# Substitutions in a minibinder directed at a KfrB domain

A strand tryptophan, with a lysine and an aspartate nearby, is the most distinctive residue of this site on a KfrB domain-containing protein from Gammaproteobacteria. The design set against it is an 83-residue minibinder. All structures and outcomes here are computational predictions, and none comes from an assay.

Target sequence: MVEITKICVLNGSRQEDAIVNGQWQTQKVTKEFGLPKGIYRLDTAQVVKPADKAEYQGPIIHVSREHAFQKTDAGMVRHSLFTFKQKPEIGENAKIEYKMGKAILANRPPEQQAQAQAKGR

Starting binder sequence: GEAALVAALEARGRARFARERRELRAAKRAGDDERYYRLLAKGTKAPRRFVRRFVRRRGYREYASEDAIEEVTIELMMRLFDD

Here is the predicted structure of the unmutated complex.
């Protein structure tokens, strides 16, 4: 499994890049999901430790099997997907709040979060 | 510096990647998004190799690191393949 460590938004596309045998290679190309043009280094992301009432604001750049990467004003952060009842989506301009070790998508309608919580039981 | 390097690469790249540019434009004109993204994904290796060889052969040692080559390549791809 190749780890994606860079996202490039260019040419109307979003490119998922990894180092393979010491060289950058594009692994996948998708639509841009409304993300601003730019280069997003995922390997610089700070690991989020879920503190009560911690808040993170900004677009979701990438979602891997175990993590969601968010660009905040303070830099890139990496959230564990296991703390969410519903996955954040690539391109979503998310407000993520931590309560009791769980990540809440605070700017989504409460109806949507309640449905995800019920499903997860 | 970097501007001169990118300009030299762009001038040569317009000829080298002319077919790829035509294919991308055709897919975009047709609204064929799946083909467009497939062509972009398939077509990223050659520009990286092109830049790497040019940098190596011309002795641009300050651009020889993989991250430096990638930065120049991204700029080149934006110039060659953007509409």
């Amino acid at each position: 499994m190749v780890e994606i460590t860079k996202i490039c938004v260019l040419n109307g596309s979003r490119q998922e890049d990894a180092i393979v045998n010491g060289q950058w290679q594009t692994q996948k190309v998708t639509k841009e999901f409304g993300l601003p043009k730019g280069i997003y280094r995922l390997d610089t992301a700070q690991v989020v430790k879920p503190a009560d009432k911690a808040e993170y604001q900004g677009p979701i750049i990438h979602v891997s099997r175990e993590h969601a990467f968010q660009k905040t004003d303070a830099g890139m952060v990496r959230h564990s997907l296991f703390t969410f009842k519903q996955k954040p989506e690539i391109g979503e301009n998310a407000k993520i709040e931590y309560k009791m070790g769980k990540a809440i998508l605070a700017n989504r309608p409460p109806e949507q979060q309640a449905q995800a919580q019920a499903k997860g039981r | 510096g970097e501007a001169a390097l990118v300009a030299a690469l762009e001038a040569r790249g317009r000829a080298r990647f002319a077919r790829e540019r035509r294919e991308l434009r055709a897919a975009k004109r047709a609204g064929d998004d799946e083909r467009y993204y497939r062509l972009l994904a398939k077509g990223t290796k050659a520009p990286r190799r092109f830049v790497r060889r040019f940098v190596r052969r011309r002795g641009y040692r300050e651009y020889a690191s993989e991250d430096a080559i990638e930065e120049v390549t991204i700029e080149l791809m934006m110039r060659l393949f953007d509409d």

Binder helices 2 and 3 lie across a surface built mostly from strands. One region of the target holds the tryptophan, Trp24, along with Lys6, Asp17, Gln25 and Thr26. Another includes Leu10, Val29 and the loop residue Asn11. Each mutant is compared with the parent sequence, meaning the best design so far, and all substitutions are in the binder.

## E66A and E70F

Both helix 3 glutamates rest against target Trp24. Glu66 also meets target Gln23 and hydrogen-bonds to the Trp24 backbone, while Glu70 forms a salt bridge with target Lys6. Predicted binding is diminished by the pair.

Ala66 only grazes Trp24. Phe70 stays against Lys6 and Trp24, and binder Asp67 and Glu71 take over the pairing with the lysine. These new salt bridges apparently fail to repay the losses, though the cost cannot be assigned to either substitution.

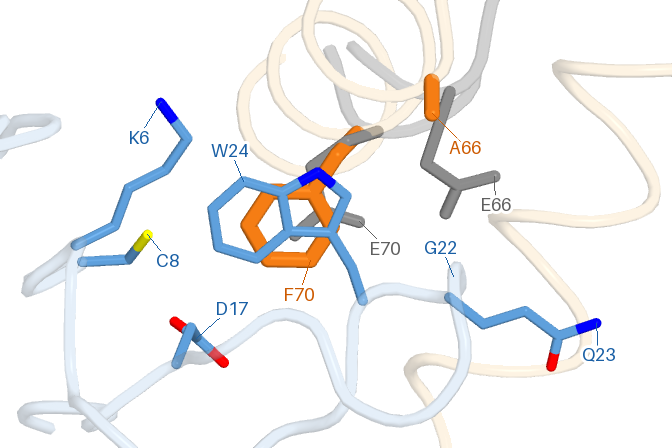
E66A and E70F near target Lys6, Asp17, Gln23 and Trp24, with old side chains gray, new ones orange and target residues blue. These views use one predicted model apiece and draw its polar contacts as dashes; only those that persist from model to model count as bonds in the text.

## R48E

Arg48 of helix 2 pairs with target Asp17, lies along Trp24 and Gln25, and hydrogen-bonds to Thr26, despite the nearby positive charge of Lys6. The mutant's predicted binding is far inferior to that of the parent sequence.

No reliable arrangement of the complex emerges. Charge reversal probably turns attraction to Asp17 into repulsion.

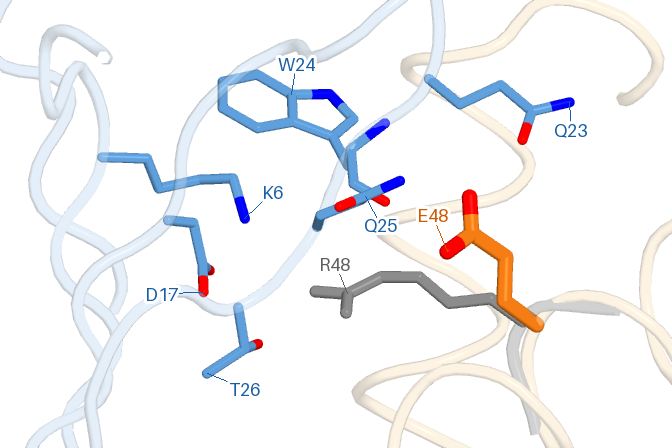
R48E laid onto the parent pose, with target Lys6, Asp17, Trp24 and Thr26.

## Y37H, T44S and E66D

In helix 2, Tyr37 covers target Ser13, Val29, Thr30 and Lys31, and Thr44 touches target Thr26. Binder Glu66 engages target Gln23 and Trp24. With all three replaced, computed binding is sharply down.

His37 loses Ser13, Ser44 and Asp66 make only glancing contact, and binder Arg52 leaves Gln23. Each new side chain is smaller, suggesting a cumulative loss of reach.

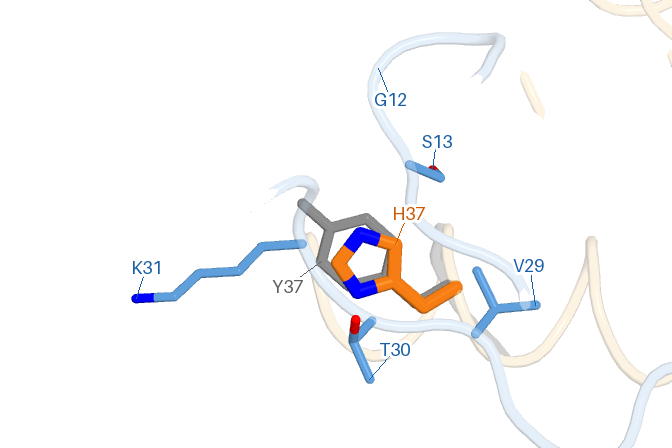
Y37H with target Ser13, Val29, Thr30 and Lys31.

## R52T and E66M

Arg52 of helix 2 and Glu66 of helix 3 both meet target Gln23, and the glutamate also bonds to target Trp24. The mutant is predicted to be a roughly equivalent binder and is not carried forward.

Thr52 makes no lasting contact. Met66 gives up the backbone hydrogen bond but spreads over target Ile19, Gly22, Gln23 and Trp24, while binder Thr44 gains a hydrogen bond to target Thr26. Gains and losses may simply cancel.

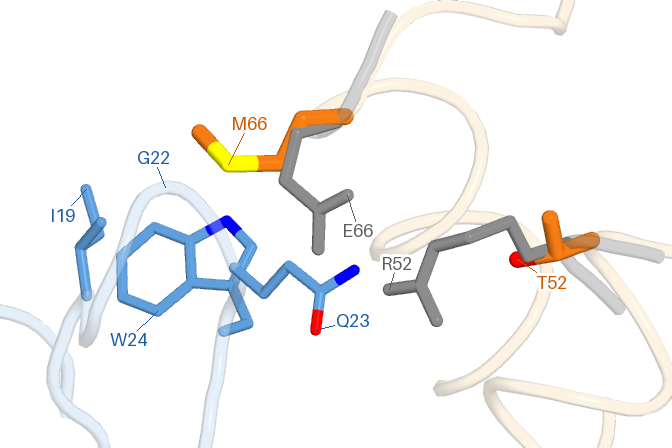
R52T and E66M with target Ile19, Gly22, Gln23 and Trp24.

## Y37Q, E66F and E70A

These substitutions replace the binder's ring over target Val29 and both glutamates beside target Trp24. Under them, predicted affinity moves steeply downward.

The binder cannot be placed with confidence. Disturbing both regions of the site at once may leave too little to hold it.

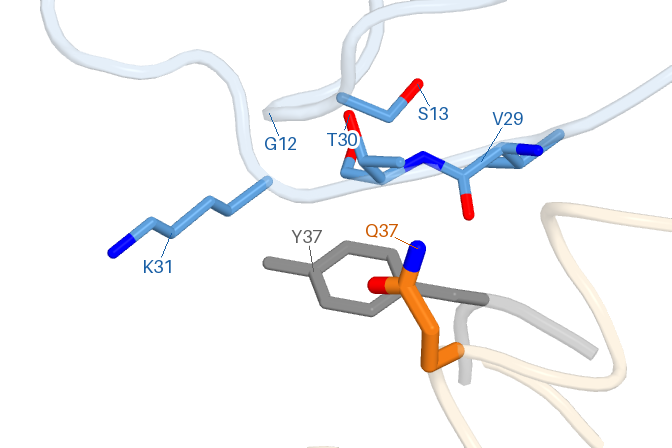
Y37Q laid onto the parent pose, with target Ser13, Val29, Thr30 and Lys31.

## Y37F and F81L

Binder Tyr37 sits against target Ser13 and Val29 through Lys31, whereas Phe81 of helix 3 only brushes target Asn11. The computed verdict is reduced binding.

Phe37 keeps the tyrosine's neighbours and Leu81 meets Asn11 more fully, so the contacts do not explain the decline.

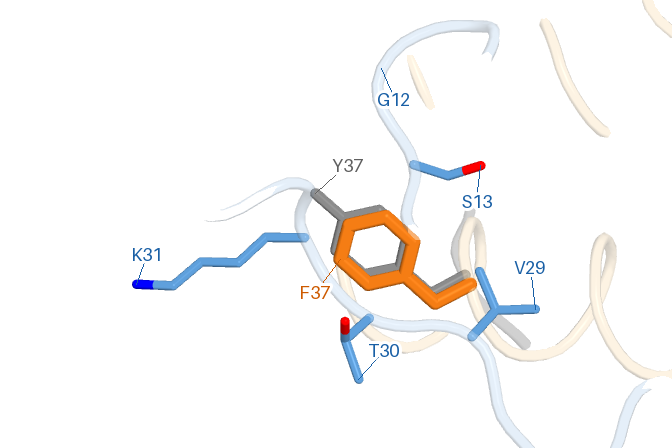
Y37F with target Ser13, Val29, Thr30 and Lys31.

## Y37F and E66S

Here the same ring substitution is examined alongside a shortening of binder Glu66, which bonds to the target's Trp24 backbone. Modelled binding is diminished.

Phe37 again preserves its contacts, while Ser66 loses the bond and merely skims target Gly22 through Trp24. That loss is a plausible cause. The tyrosine hydroxyl may also matter, as both Y37F mutants fare worse, but neither isolates it.

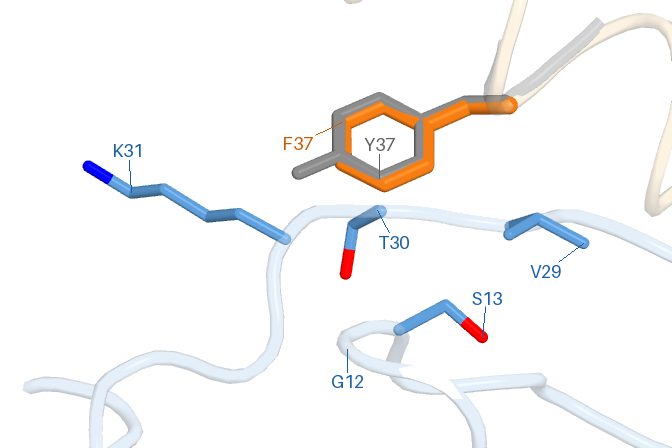
Y37F beside target Gly12, Ser13 and Val29 through Lys31.

## L40M and M78Q

Leu40 of helix 2 touches target Val29, and Met78 of helix 3 touches target Leu10. The mutant's predicted binding is superior, and it becomes the parent sequence.

Met40 retains Val29 and also reaches target Asn11, while Gln78 stays on Leu10. Binder Asp82 gains hydrogen bonds to the side chain and backbone of Asn11. Closer engagement of this target loop likely explains the pair's benefit.

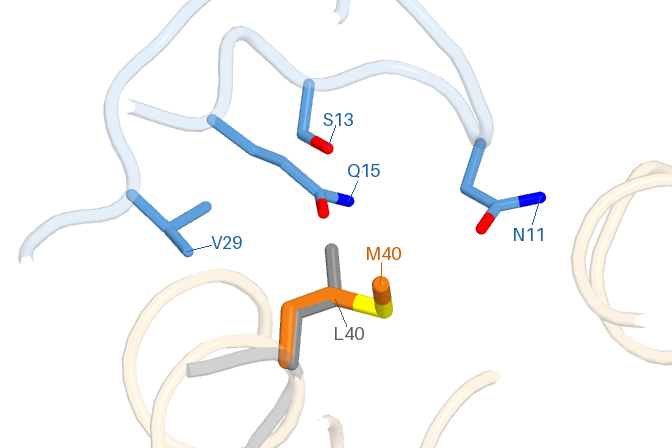
L40M with target Asn11, Ser13, Gln15 and Val29.

## R48K, E70D and D82E

Binder Arg48, Glu70 and the loop residue Asp82 form salt bridges with target Asp17, Lys6 and Lys37, respectively. With these substitutions, predicted binding is down by a wide margin.

The complex has no dependable geometry. Because every charge is conserved, side-chain length or shape probably matters at one or more of these positions.

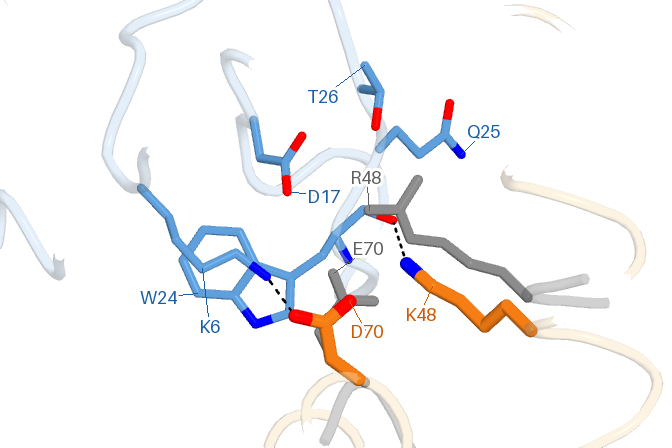
R48K and E70D with target Lys6, Asp17, Trp24 and Thr26.

## E70V

Binder Glu70 lies against target Trp24 and pairs with Lys6, close to the like charge of Asp17. The valine mutant is predicted to be a much weaker binder.

Its placement on the target is uncertain. A short, branched, neutral side chain cannot pair with Lys6, which seems to outweigh any relief of repulsion from Asp17.

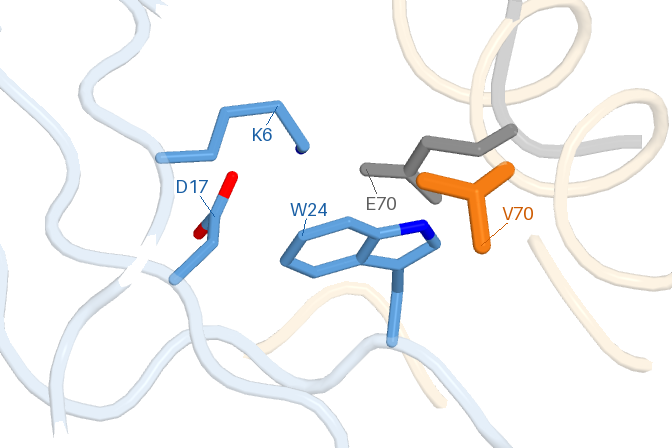
E70V laid onto the parent pose, with target Lys6, Asp17 and Trp24.

## E70M and M77Q

In helix 3, Glu70 pairs with target Lys6, and the Met77 backbone hydrogen-bonds to target Asn11. Under these substitutions, expected affinity moves far downward.

Again no trustworthy pose results. Methionine offers length without charge, so loss of the salt bridge is a likely cause, although M77Q may contribute.

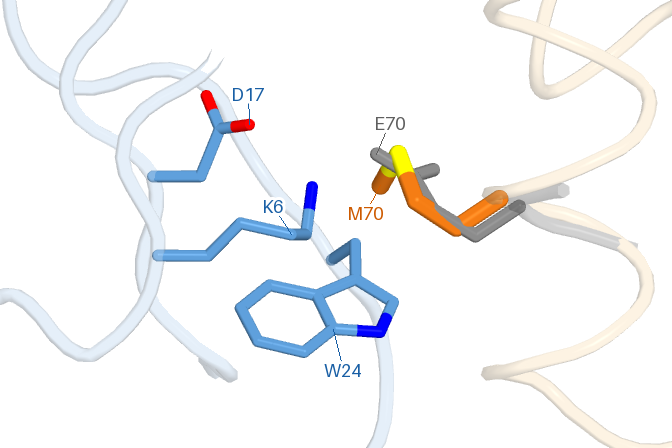
E70M laid onto the parent pose, with target Lys6, Asp17 and Trp24.

## Q78F

Binder Gln78 rests on target Leu10. The predicted verdict on phenylalanine here is greatly reduced binding.

Phe78 still meets Leu10, but target Asn11 loses its contact with binder Met40 and its hydrogen bonds with binder Asp82. The rigid ring may disturb the fit around this loop in a way that flexible methionine and glutamine do not.

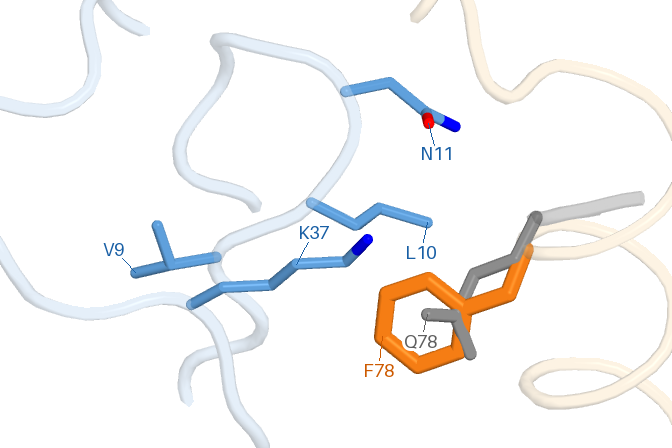
Q78F with target Val9, Leu10, Asn11 and Lys37.

## R52M, D67S and D82G

Binder Arg52 touches target Gln23, Asp67 of helix 3 hydrogen-bonds to target Trp24, and binder Asp82 engages target Asn11 and Lys37. Computed binding is severely diminished by their replacement.

The binding mode is unresolved. Removing polar partners from both regions of the site is a plausible cause, and glycine may also loosen the binder's loop.

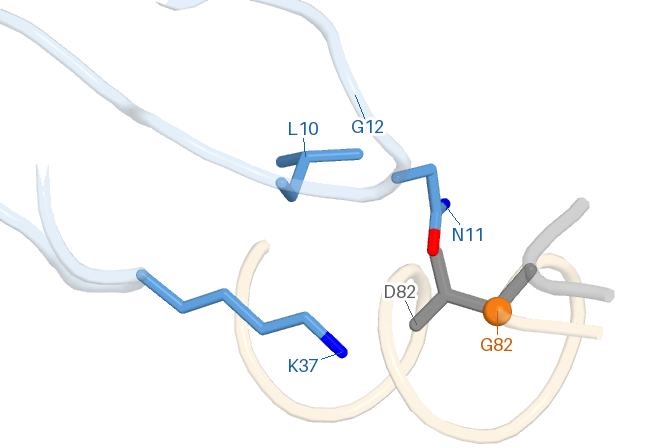
D82G with target Leu10, Asn11, Gly12 and Lys37.

## K45N

Lys45 of helix 2 has no persistent contact with the target. The mutant's modelled binding is superior, and K45N joins the parent sequence.

Asn45 settles against target Gln25 and Thr26, hydrogen-bonding to the former and to the backbone of the latter. Binder Thr44 gains a bond to target Gln15, and binder Arg52 to the target's Trp24 backbone, although binder Tyr37 and Ile74 lose target Val29 and Cys8, respectively. A short amide that both donates and accepts hydrogen bonds appears well matched to this polar stretch of strand.

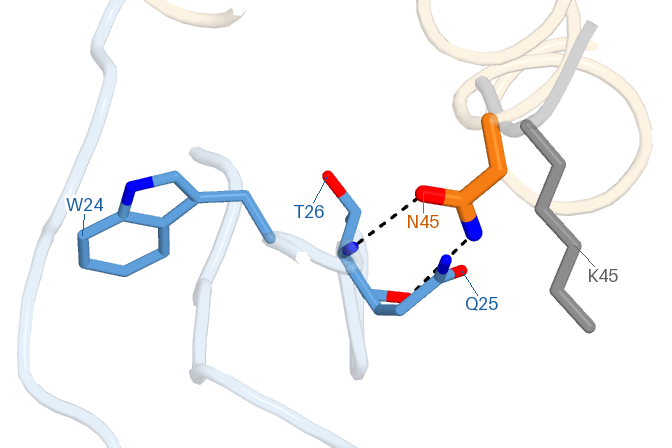
K45N with target Trp24, Gln25 and Thr26.

## K42R, P47A and M77S

Lys42 and Pro47 of helix 2 make no sustained target contact, and binder Met77 bonds through its backbone to target Asn11. Predicted binding is up, and all three substitutions are carried forward.

Arg42 and Ala47 remain off the interface, and Ser77 keeps the backbone bond. Target Val29 gains contact with binder Tyr37 and Met40 while losing Ala41, and binder Thr44 withdraws from target Gln15 and Thr26. Removing a proline may regularize helix 2, but no mutant tests this alone.

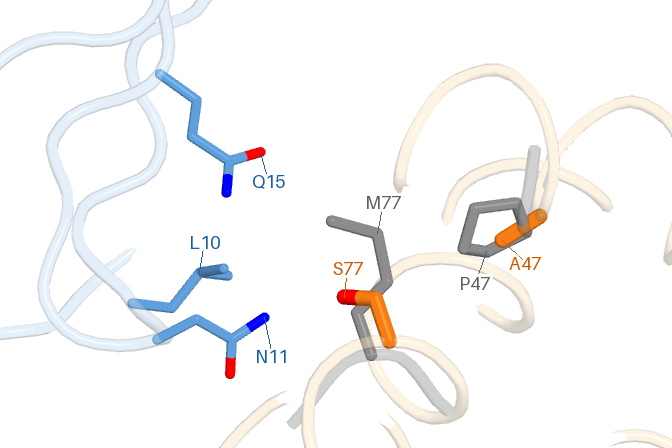
M77S and P47A with target Leu10, Asn11 and Gln15.

## M40Q and R48Y

Binder Met40 spans target Asn11 and Val29, while binder Arg48 engages target Asp17 and Trp24 through Thr26. The mutant is predicted to be a far weaker binder than the parent sequence.

The pose shifts. Tyr48 keeps only Trp24, and Gln40 bonds to Asn11 and touches target Ser13 but leaves Val29. Despite some new contacts elsewhere, binder Tyr36 loses its bond to the Asn11 backbone. Loss of the arginine's polar network probably contributes, as the other position 48 mutants also suggest.

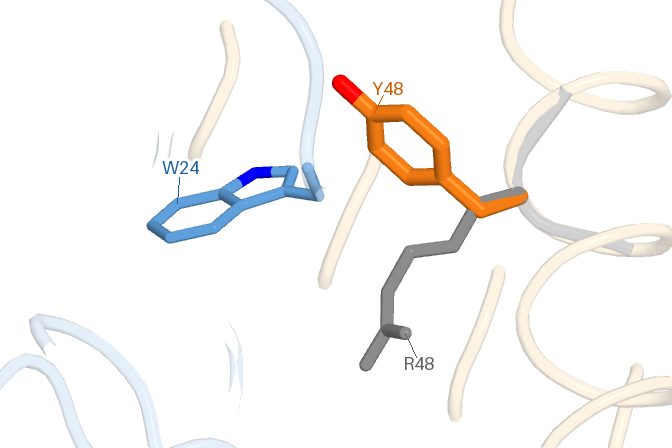
R48Y beside target Trp24, with the parent binder laid onto the new pose.

## The final design

The best design carries L40M, K42R, K45N, P47A, M77S and M78Q. It is predicted to bind far better than the starting design, with a confidently modelled interface.

Final binder sequence: GEAALVAALEARGRARFARERRELRAAKRAGDDERYYRLMARGTNAARRFVRRFVRRRGYREYASEDAIEEVTIELSQRLFDD

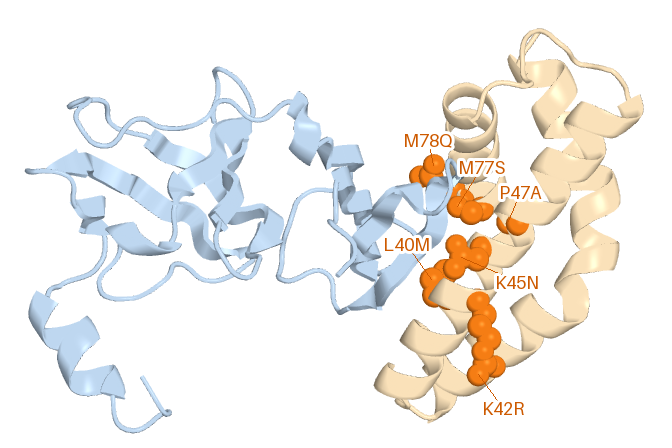
The final complex, with the target pale blue, the binder pale orange and side chains that differ from the start as orange spheres.

## What the predictions favor

Around target Trp24, the predictions favor long, complementary charges: binder Arg48 facing target Asp17, and binder Glu70 facing target Lys6. Binder Arg52, Glu66 and Asp67 add hydrogen bonds to the tryptophan, and a short amide at binder position 45 extends the network to target Gln25 and Thr26. Position 66 may need reach more than charge, since methionine is tolerated there alongside R52T.

Around target Asn11 and Val29, they favor binder tyrosines at 36 and 37 and flexible side chains at 40 and 78, with methionine and glutamine the best pair tried. Binder Ile74 supplies a nonpolar contact with target Ile39, while position 77 acts through its backbone and can be small. A proline-free helix 2 may also help.

The predictions argue against reversing the charge at binder position 48, removing it at 70, or placing an aromatic ring at 78. Combinations that replace Tyr37 or shorten the residues surrounding the target tryptophan also fare poorly, even when every charge is preserved.